Substitutions in a minibinder against a Chromatiaceae sulfate transporter

The surface our binder covers, on a sulfate transporter from Chromatiaceae, is built mostly from helices. It offers leucines and phenylalanines, small alanines and serines, and a cluster of acidic side chains.

Here is the target sequence, which may be just one domain of the protein: MKARLIATGQRDARVEGPLDFDTVGPLLAAGEALLRRPGALRIDLGGVSAANSAGLALLLEWMDIARSRRITLSYLHLPESLRRIAAFSNLEALLPVEEVR

And here is the starting design, a minibinder of 92 residues: MNEKKKRIAERKMELMLQFFEEQGLEEKFGLTEEAVEAVKEIFSAWAKGEDTLSHTLKLRRLMKNRKDKVFLVAHLLDIMKKAKDIVEEEEQ

Predicted structure:
């Protein structure tokens, strides 16, 4: 199945679809292109239908790209599956998860 | 007691190194000797319940291809999960 990274505003984007070995390559490229704009970016993960270790790896690499370019990146609605992977791998502190209230 | 925790960590490390070698990840990603050491440091820290951040950053500095970084990290996470599941079953 395909996945998409969609710009939803000047500082906002959304991921739709699964995050797995088949989808993260194109998504990496899409995020790299989006992370060229100065300022902050919030990526809403609420549309992620399924995610595994490739999904977490993608999120970490997007963060590394943002950090290297001095862009403030945050994630909204982190899927429970990714939270569990981050927890068992002791990488949870690396994810800039923002709570929407 | 710490003796049980040490045995579990050693077993996890043994399994992770075995899976890493079996999957041919060093050759697949063209890893330098320094990058392989960083992978082993990640595995070791994780097996001991320690923070993996510094070792993960070291590995990232040693790799230039972003796609390779994503795929390698994904494989390492899968290896860690597989080792965790096996050890948990063994400890039942």
């Amino acid at each position: 199945m395909k996945a998409r990274l969609i710009a939803t505003g000047q500082r906002d984007a959304r991921v739709e679809g699964p995050l797995d070995f088949d989808t993260v390559g194109p998504l990496l490229a899409a995020g790299e292109a989006l992370l060229r704009r100065p300022g902050a970016l919030r990526i809403d993960l609420g549309g992620v239908s399924a995610a595994n270790s490739a999904g977490l790896a993608l999120l970490l690499e997007w963060m590394d790209i943002a950090r290297s370019r001095r862009i403030t990146l945050s994630y909204l609605h982190l899927p429970e599956s990714l939270r569990r992977i981050a927890a068992f791998s002791n990488l949870e502190a690396l994810l800039p998860v923002e709570e929407v209230r | 007691m710490n003796e049980k925790k040490k045995r579990i960590a050693e077993r996890k490390m043994e399994l992770m190194l075995q899976f890493f070698e079996e999957q041919g990840l060093e050759e697949k990603f063209g890893l330098t000797e320094e990058a392989v050491e960083a992978v082993k440091e990640i595995f070791s820290a994780w097996a001991k319940g320690e923070d993996t951040l510094s070792h993960t950053l070291k590995l990232r500095r040693l790799m230039k291809n972003r796609k390779d970084k994503v795929f390698l990290v994904a494989h390492l996470l899968d290896i860690m999960k597989k080792a965790k599941d096996i050890v948990e079953e063994e400890e039942q």

Every structure and every verdict on binding here comes from computation rather than experiment. Each design makes one substitution in the running best, which at first is the starting design.

Design 1. We begin in the binder's fourth helix, changing arginine 60 to leucine. This variant is predicted to behave as a binder equivalent to the running best. The arginine lies against the target's Leu60 and hydrogen bonds to its backbone; leucine keeps the contact but cannot make the bond. Elsewhere, binder Leu53 and Leu57 pick up contacts while binder Trp46 and Arg66 lose some, so the changes may cancel. We keep the arginine.

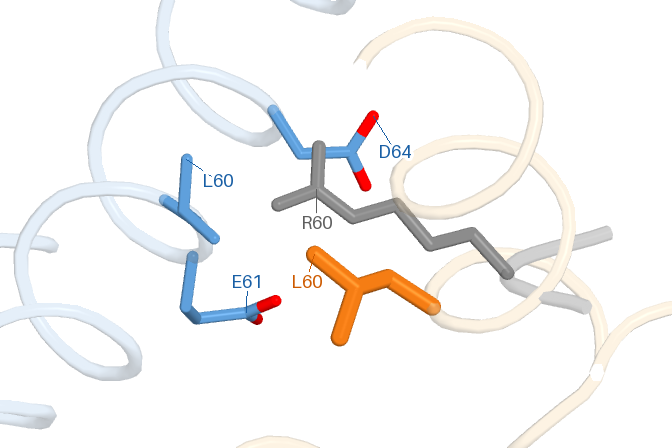
Arginine 60 to leucine, with the old side chain in gray, the new one in orange, and target Leu60, Glu61 and Asp64 in blue. Only one of the repeated predictions is pictured each time, with dashes for its possible hydrogen bonds; only those that persist from model to model count as bonds in the text.

Design 2. In a loop of the binder, we change aspartate 51 to leucine. In its presence, predicted binding to the target appears enhanced. The aspartate only grazes target Asn90, whereas the leucine settles against target Leu91. Pairing nonpolar side chains shelters them from water, which plausibly outweighs the losses, among them a hydrogen bond from the backbone of binder Glu50 to target Asn90. We carry Leu51 forward.

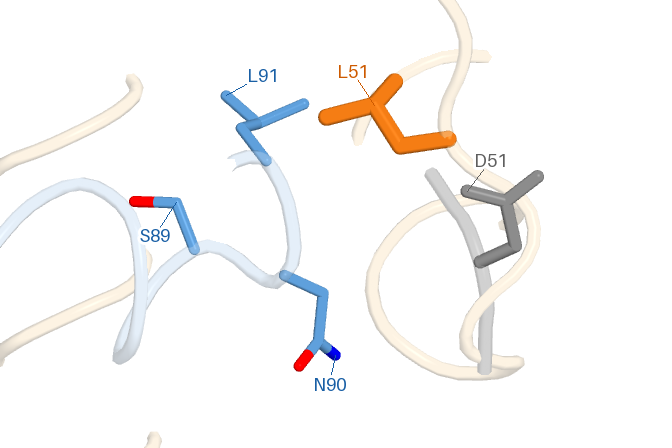
Aspartate 51 to leucine, beside target Ser89, Asn90 and Leu91.

Design 3. Over in the binder's fifth helix, we take arginine 66 to lysine. The prediction flags it as probably indistinguishable from the running best. Arginine forms salt bridges with target Glu32 and Glu61 and rests against Glu61 and Ile65, while lysine just brushes Glu61. Since so much contact goes at no clear cost, a positive charge near this acidic patch may be enough. Arginine stays.

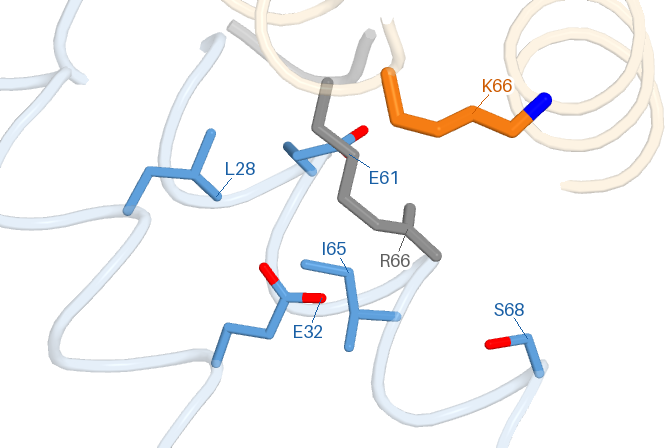
Arginine 66 to lysine, with target Leu28, Glu32, Glu61, Ile65 and Ser68.

Design 4. Back in the loop, we change leucine 51 to glutamine. With this substitution, the modelled association with the target seems to deteriorate. The contact with target Leu91 disappears, and glutamine finds no lasting partner. Glutamine is uncharged, so leucine's advantage probably involves its nonpolar contact, beyond simply removing the original aspartate's charge. We keep Leu51.

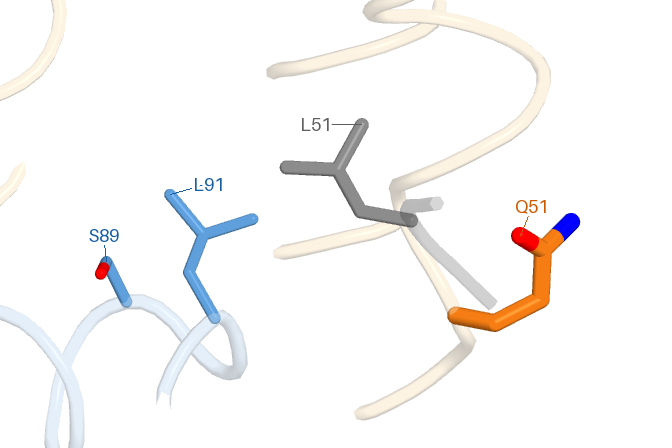
Leucine 51 to glutamine, near target Ser89 and Leu91.

Design 5. Now we reverse a charge in the fifth helix, lysine 69 to glutamate. For this variant, the predicted strength of binding persists. Lysine makes salt bridges with target Glu61 and Asp64; glutamate gives them up and puts a negative charge near Glu61. You might expect a penalty, and the contacts don't explain its absence. The running best is unchanged.

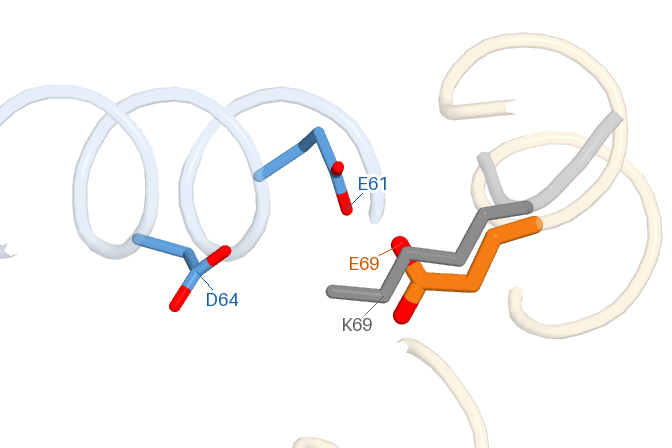
Lysine 69 to glutamate, with target Glu61 and Asp64.

Design 6. In the fourth helix, we change leucine 57 to valine. The variant is computed to bind about as well as the running best. Leucine leans on target Asp64, and the shorter valine has no steady hold on the target. That contact may be worth little, or binder Arg60, which now rests against Asp64, may compensate. We leave the leucine in place.

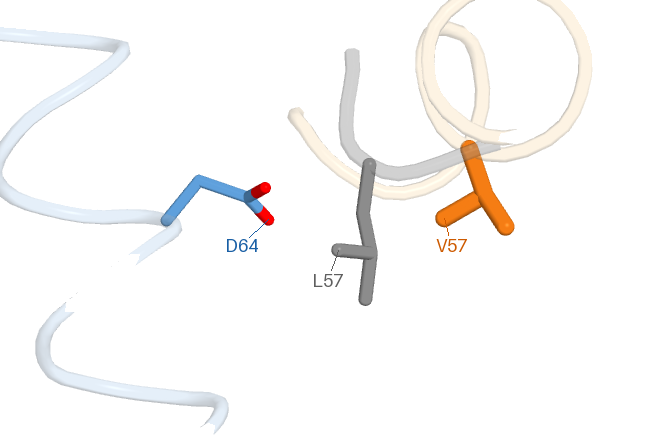
Leucine 57 to valine, near target Asp64.

Design 7. Here we take arginine 66 to valine. With valine present, predicted binding appears diminished. Valine touches target Leu28 and Glu61, but the salt bridges to Glu32 and Glu61 are gone, as is the contact with Ile65. Recall that lysine also loses those bridges and is tolerated, which points to the missing positive charge as the likely cause. Arg66 remains.

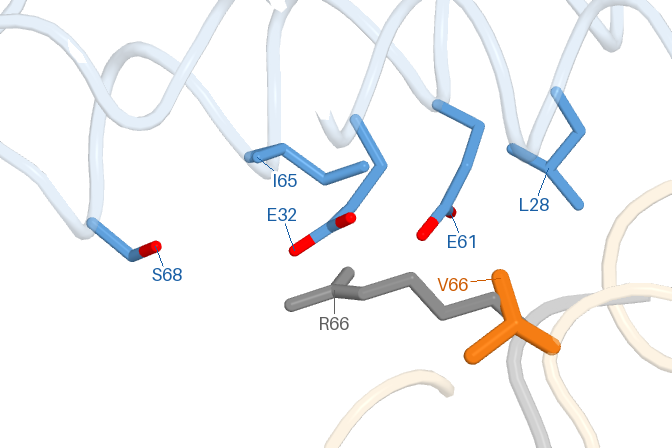
Arginine 66 to valine, among target Leu28, Glu32, Glu61, Ile65 and Ser68.

Design 8. Farther along the fifth helix, we change lysine 81 to glutamate. We can flag its predicted binding as probably level with the running best. Either side chain lies against target Phe88, and nothing shifts elsewhere. Presumably the ring meets the hydrocarbon stem they share, and the charge at the tip matters little. We stay with lysine.

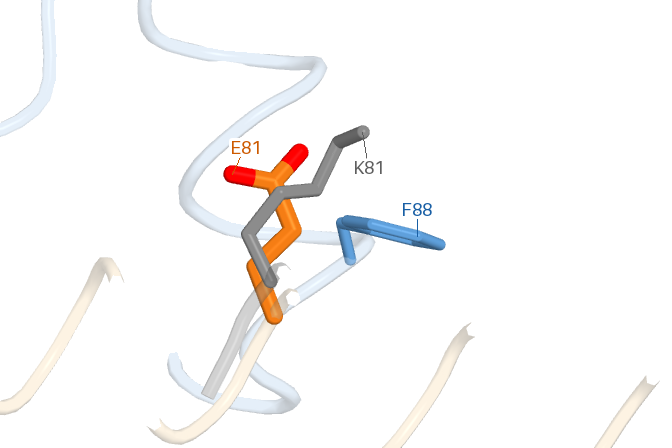
Lysine 81 to glutamate, beside target Phe88.

Design 9. In the same helix, we change leucine 77 to histidine. The computed association with the target seems to deteriorate sharply. Leucine sits against target Ser53 and Leu56. Histidine keeps those contacts, reaches target Ile85, and hydrogen bonds to Ser53, Ser89 and the backbone of Ile85. So a longer set of contacts can mislead us: the polar ring may fit poorly, or cost more to strip of water than its bonds repay. Leu77 stays.

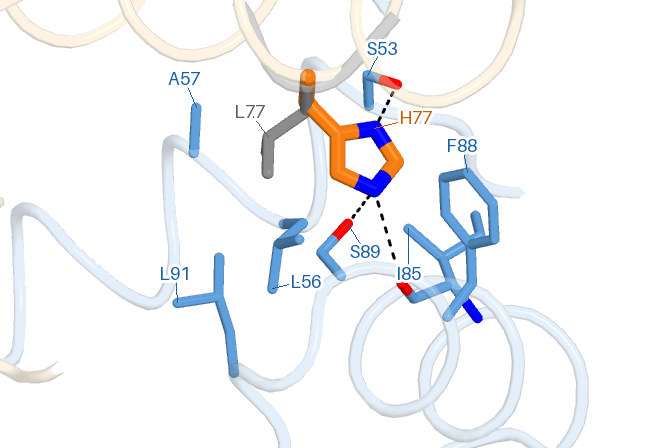
Leucine 77 to histidine, with target residues including Ser53, Leu56, Ile85 and Ser89.

Design 10. Returning to the fourth helix, we change threonine 56 to isoleucine. For this variant, the predicted strength of binding grows. Threonine skims target Asp64 and isoleucine skims target Leu60, so the contacts alone hardly account for it. A nonpolar side chain may suit that leucine's neighborhood, and isoleucine generally favors a helix more than threonine does. Ile56 joins Leu51 in the running best.

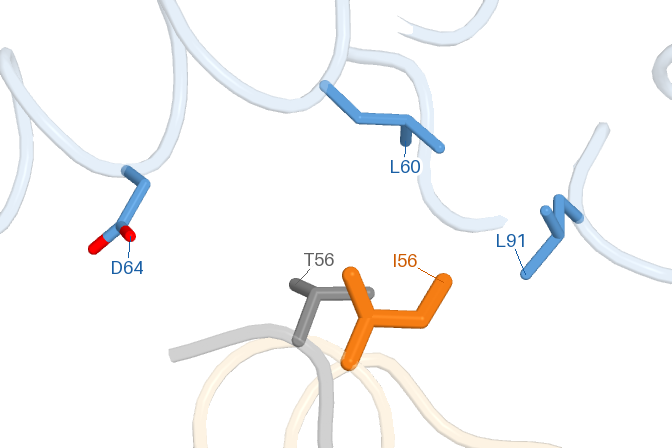
Threonine 56 to isoleucine, near target Leu60, Asp64 and Leu91.

Design 11. About a turn earlier, we change leucine 53 to isoleucine. This variant is predicted to behave as a severely compromised binder. Leucine rests on target Met63, while isoleucine meets target Leu94 instead. Farther off, binder Arg66 and Lys69 lose their salt bridges to target Asp64, and Arg66 gains one to Glu32 but comes near the target's positive Arg69. The side chains are isomers, so I suspect shape: branching next to the backbone may alter how the helix seats. We keep Leu53.

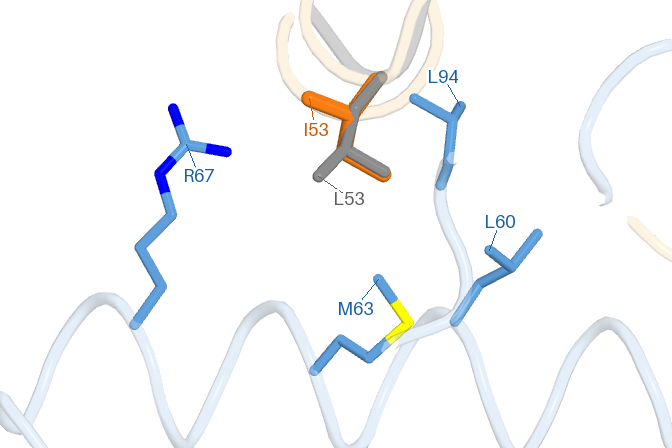
Leucine 53 to isoleucine, with target Leu60, Met63, Arg67 and Leu94.

Design 12. In the fifth helix, we take valine 73 to leucine. In its presence, modelled binding appears diminished. Both residues contact target Ala57, so the extra carbon finds no new partner. Meanwhile binder Leu57 leaves target Asp64, and salt bridges reshuffle, with binder Lys69 losing them as Arg60 and Arg66 gain them. The larger side chain may be nudging closely fitted helices apart. Valine remains.

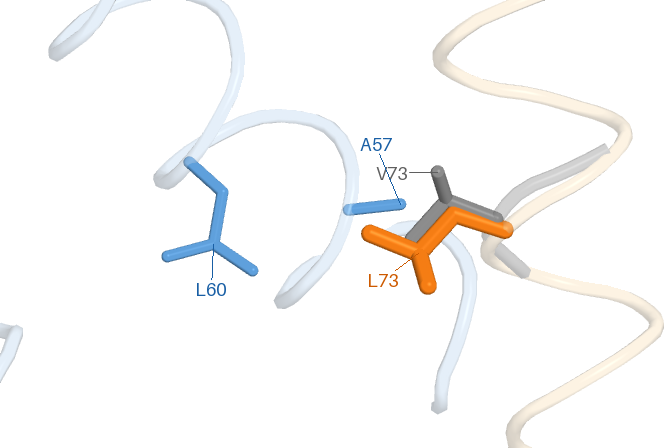
Valine 73 to leucine, beside target Ala57 and Leu60.

Design 13. Now we change arginine 66 to aspartate. The prediction flags this one as probably far looser than the running best. There, arginine bridges to target Glu61 and Asp64; aspartate instead sets a negative charge close to Glu32 and Glu61, and binder Lys69 loses its salt bridges too. Charge would explain the whole series: positive lysine is tolerated, neutral valine costs something, and negative aspartate costs a great deal. We keep Arg66.

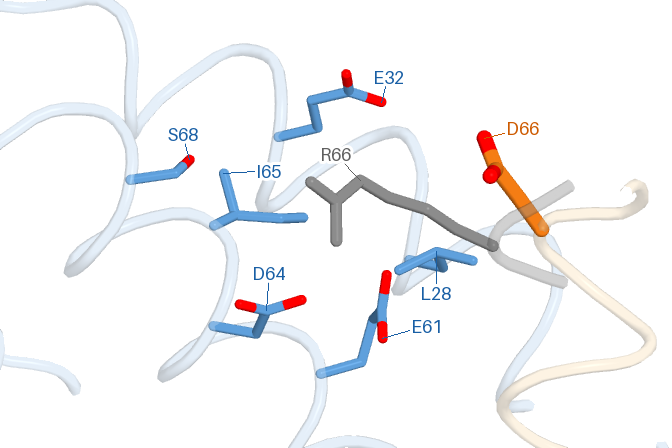
Arginine 66 to aspartate, with target residues including Glu32, Glu61, Asp64 and Ile65.

Design 14. In the fourth helix, we change arginine 60 to proline. With proline, the predicted association seems to deteriorate. In the running best the arginine forms a salt bridge with target Asp64, which proline scarcely reaches. Because leucine is tolerated here in the starting design, lost charge is a doubtful explanation. More likely proline, with its rigid ring and no backbone amide hydrogen, disturbs the helix. Arg60 stays.

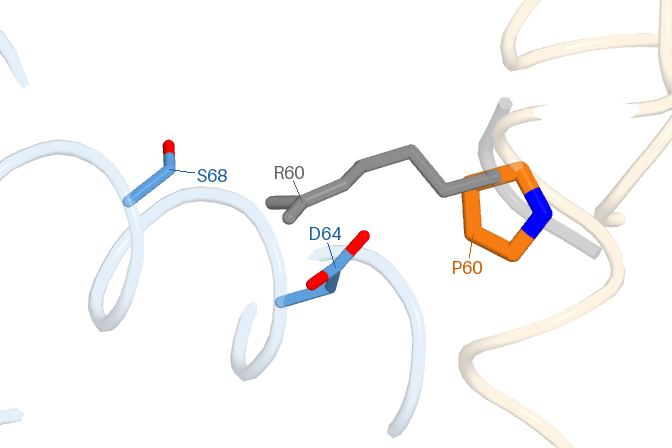
Arginine 60 to proline, near target Asp64 and Ser68.

Design 15. We go back to the fifth helix and take lysine 69 to glutamine. For this variant, the computed strength of binding holds. Glutamine still lies against target Glu61, but without the salt bridges to Glu61 and Asp64, while binder Arg60 gains a bridge to Glu61. Together with the glutamate variant, this suggests that the charge at binder position 69 is dispensable. We retain lysine.

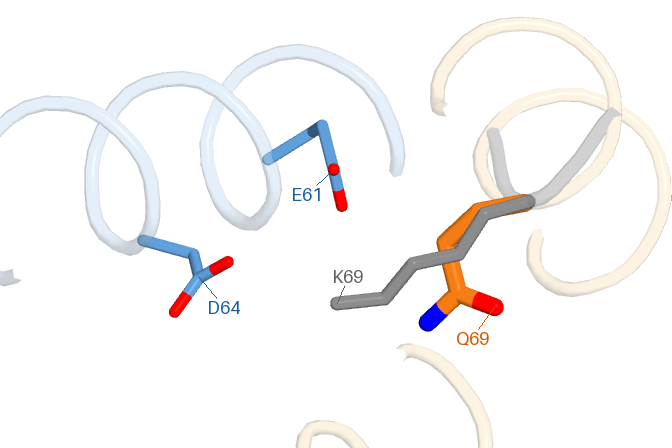
Lysine 69 to glutamine, with target Glu61 and Asp64.

Design 16. Here we change leucine 77 to methionine. The variant is expected to behave as a much weaker binder. Methionine keeps the contact with target Leu56 but loses Ser53, a small change for so large an effect. Since nonpolar methionine and polar histidine both fare badly, I infer that leucine's compact, branched shape matters here. Leu77 is kept.

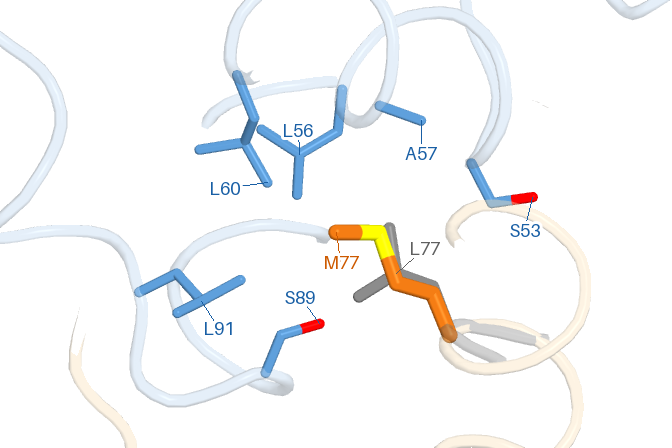
Leucine 77 to methionine, with target residues including Ser53, Leu56, Ala57 and Leu60.

Design 17. In the fourth helix, we change leucine 57 to phenylalanine. In its presence, predicted binding appears enhanced. Leucine touches only target Asp64, whereas the ring spreads across Met63, Asp64 and Arg67, and binder Arg66 gains a salt bridge to target Glu32. A broad aromatic face can cover methionine and the carbon stems of charged residues. That reach may be why phenylalanine helps while leucine and valine perform alike. We carry Phe57 forward.

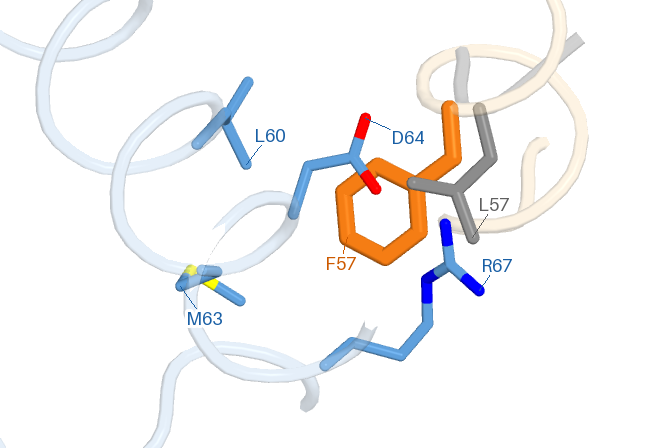
Leucine 57 to phenylalanine, with target Leu60, Met63, Asp64 and Arg67.

The best design overall combines aspartate 51 to leucine, threonine 56 to isoleucine and leucine 57 to phenylalanine. It is predicted to bind far better than the start, and its interface is modelled with confidence.

Here is its sequence: MNEKKKRIAERKMELMLQFFEEQGLEEKFGLTEEAVEAVKEIFSAWAKGELTLSHIFKLRRLMKNRKDKVFLVAHLLDIMKKAKDIVEEEEQ

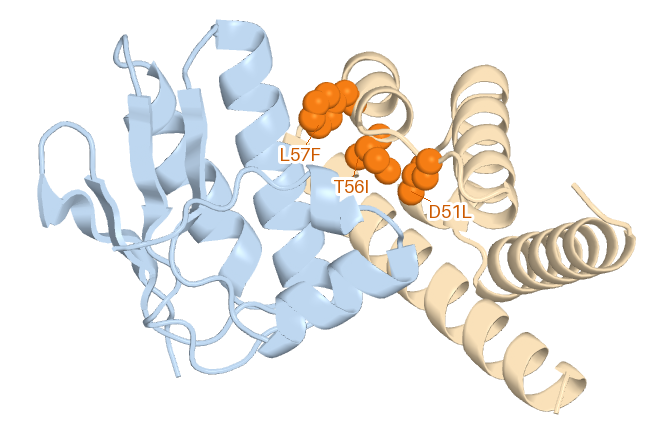
The whole final complex, with the target in pale blue, the binder in pale orange, and the side chains that differ from the start as orange spheres.

So what does this target want from a binder? Along the binder's fourth helix and the loop before it, the predictions favor nonpolar side chains: Leu51 against target Leu91, Leu53 against target Met63 and Leu94, isoleucine at 56, and Phe57 across target Met63, Asp64 and Arg67. On the fifth helix, they favor the small Val73 opposite target Ala57, Leu77 against target Ser53 and Leu56, and a positive residue at 66 facing target Glu32, Glu61 and Asp64.

Other contacts complete the modelled interface, although no substitution tests them. Binder Phe71, Ala74 and His75 gather around target Phe21, and binder Val70 meets target Leu28, Ala57 and Glu61. Binder Asp78 hydrogen bonds to target Ser53, and binder Trp46 to the backbone of target Phe88.

The predictions leave latitude in the charge at binder positions 69 and 81, and accept leucine at 60. They disfavor a polar residue at 51, proline at 60, a neutral or especially an acidic residue at 66, and extra bulk at 73. At 53 and 77 they favor leucine itself, since even a conservative replacement carries a large predicted cost.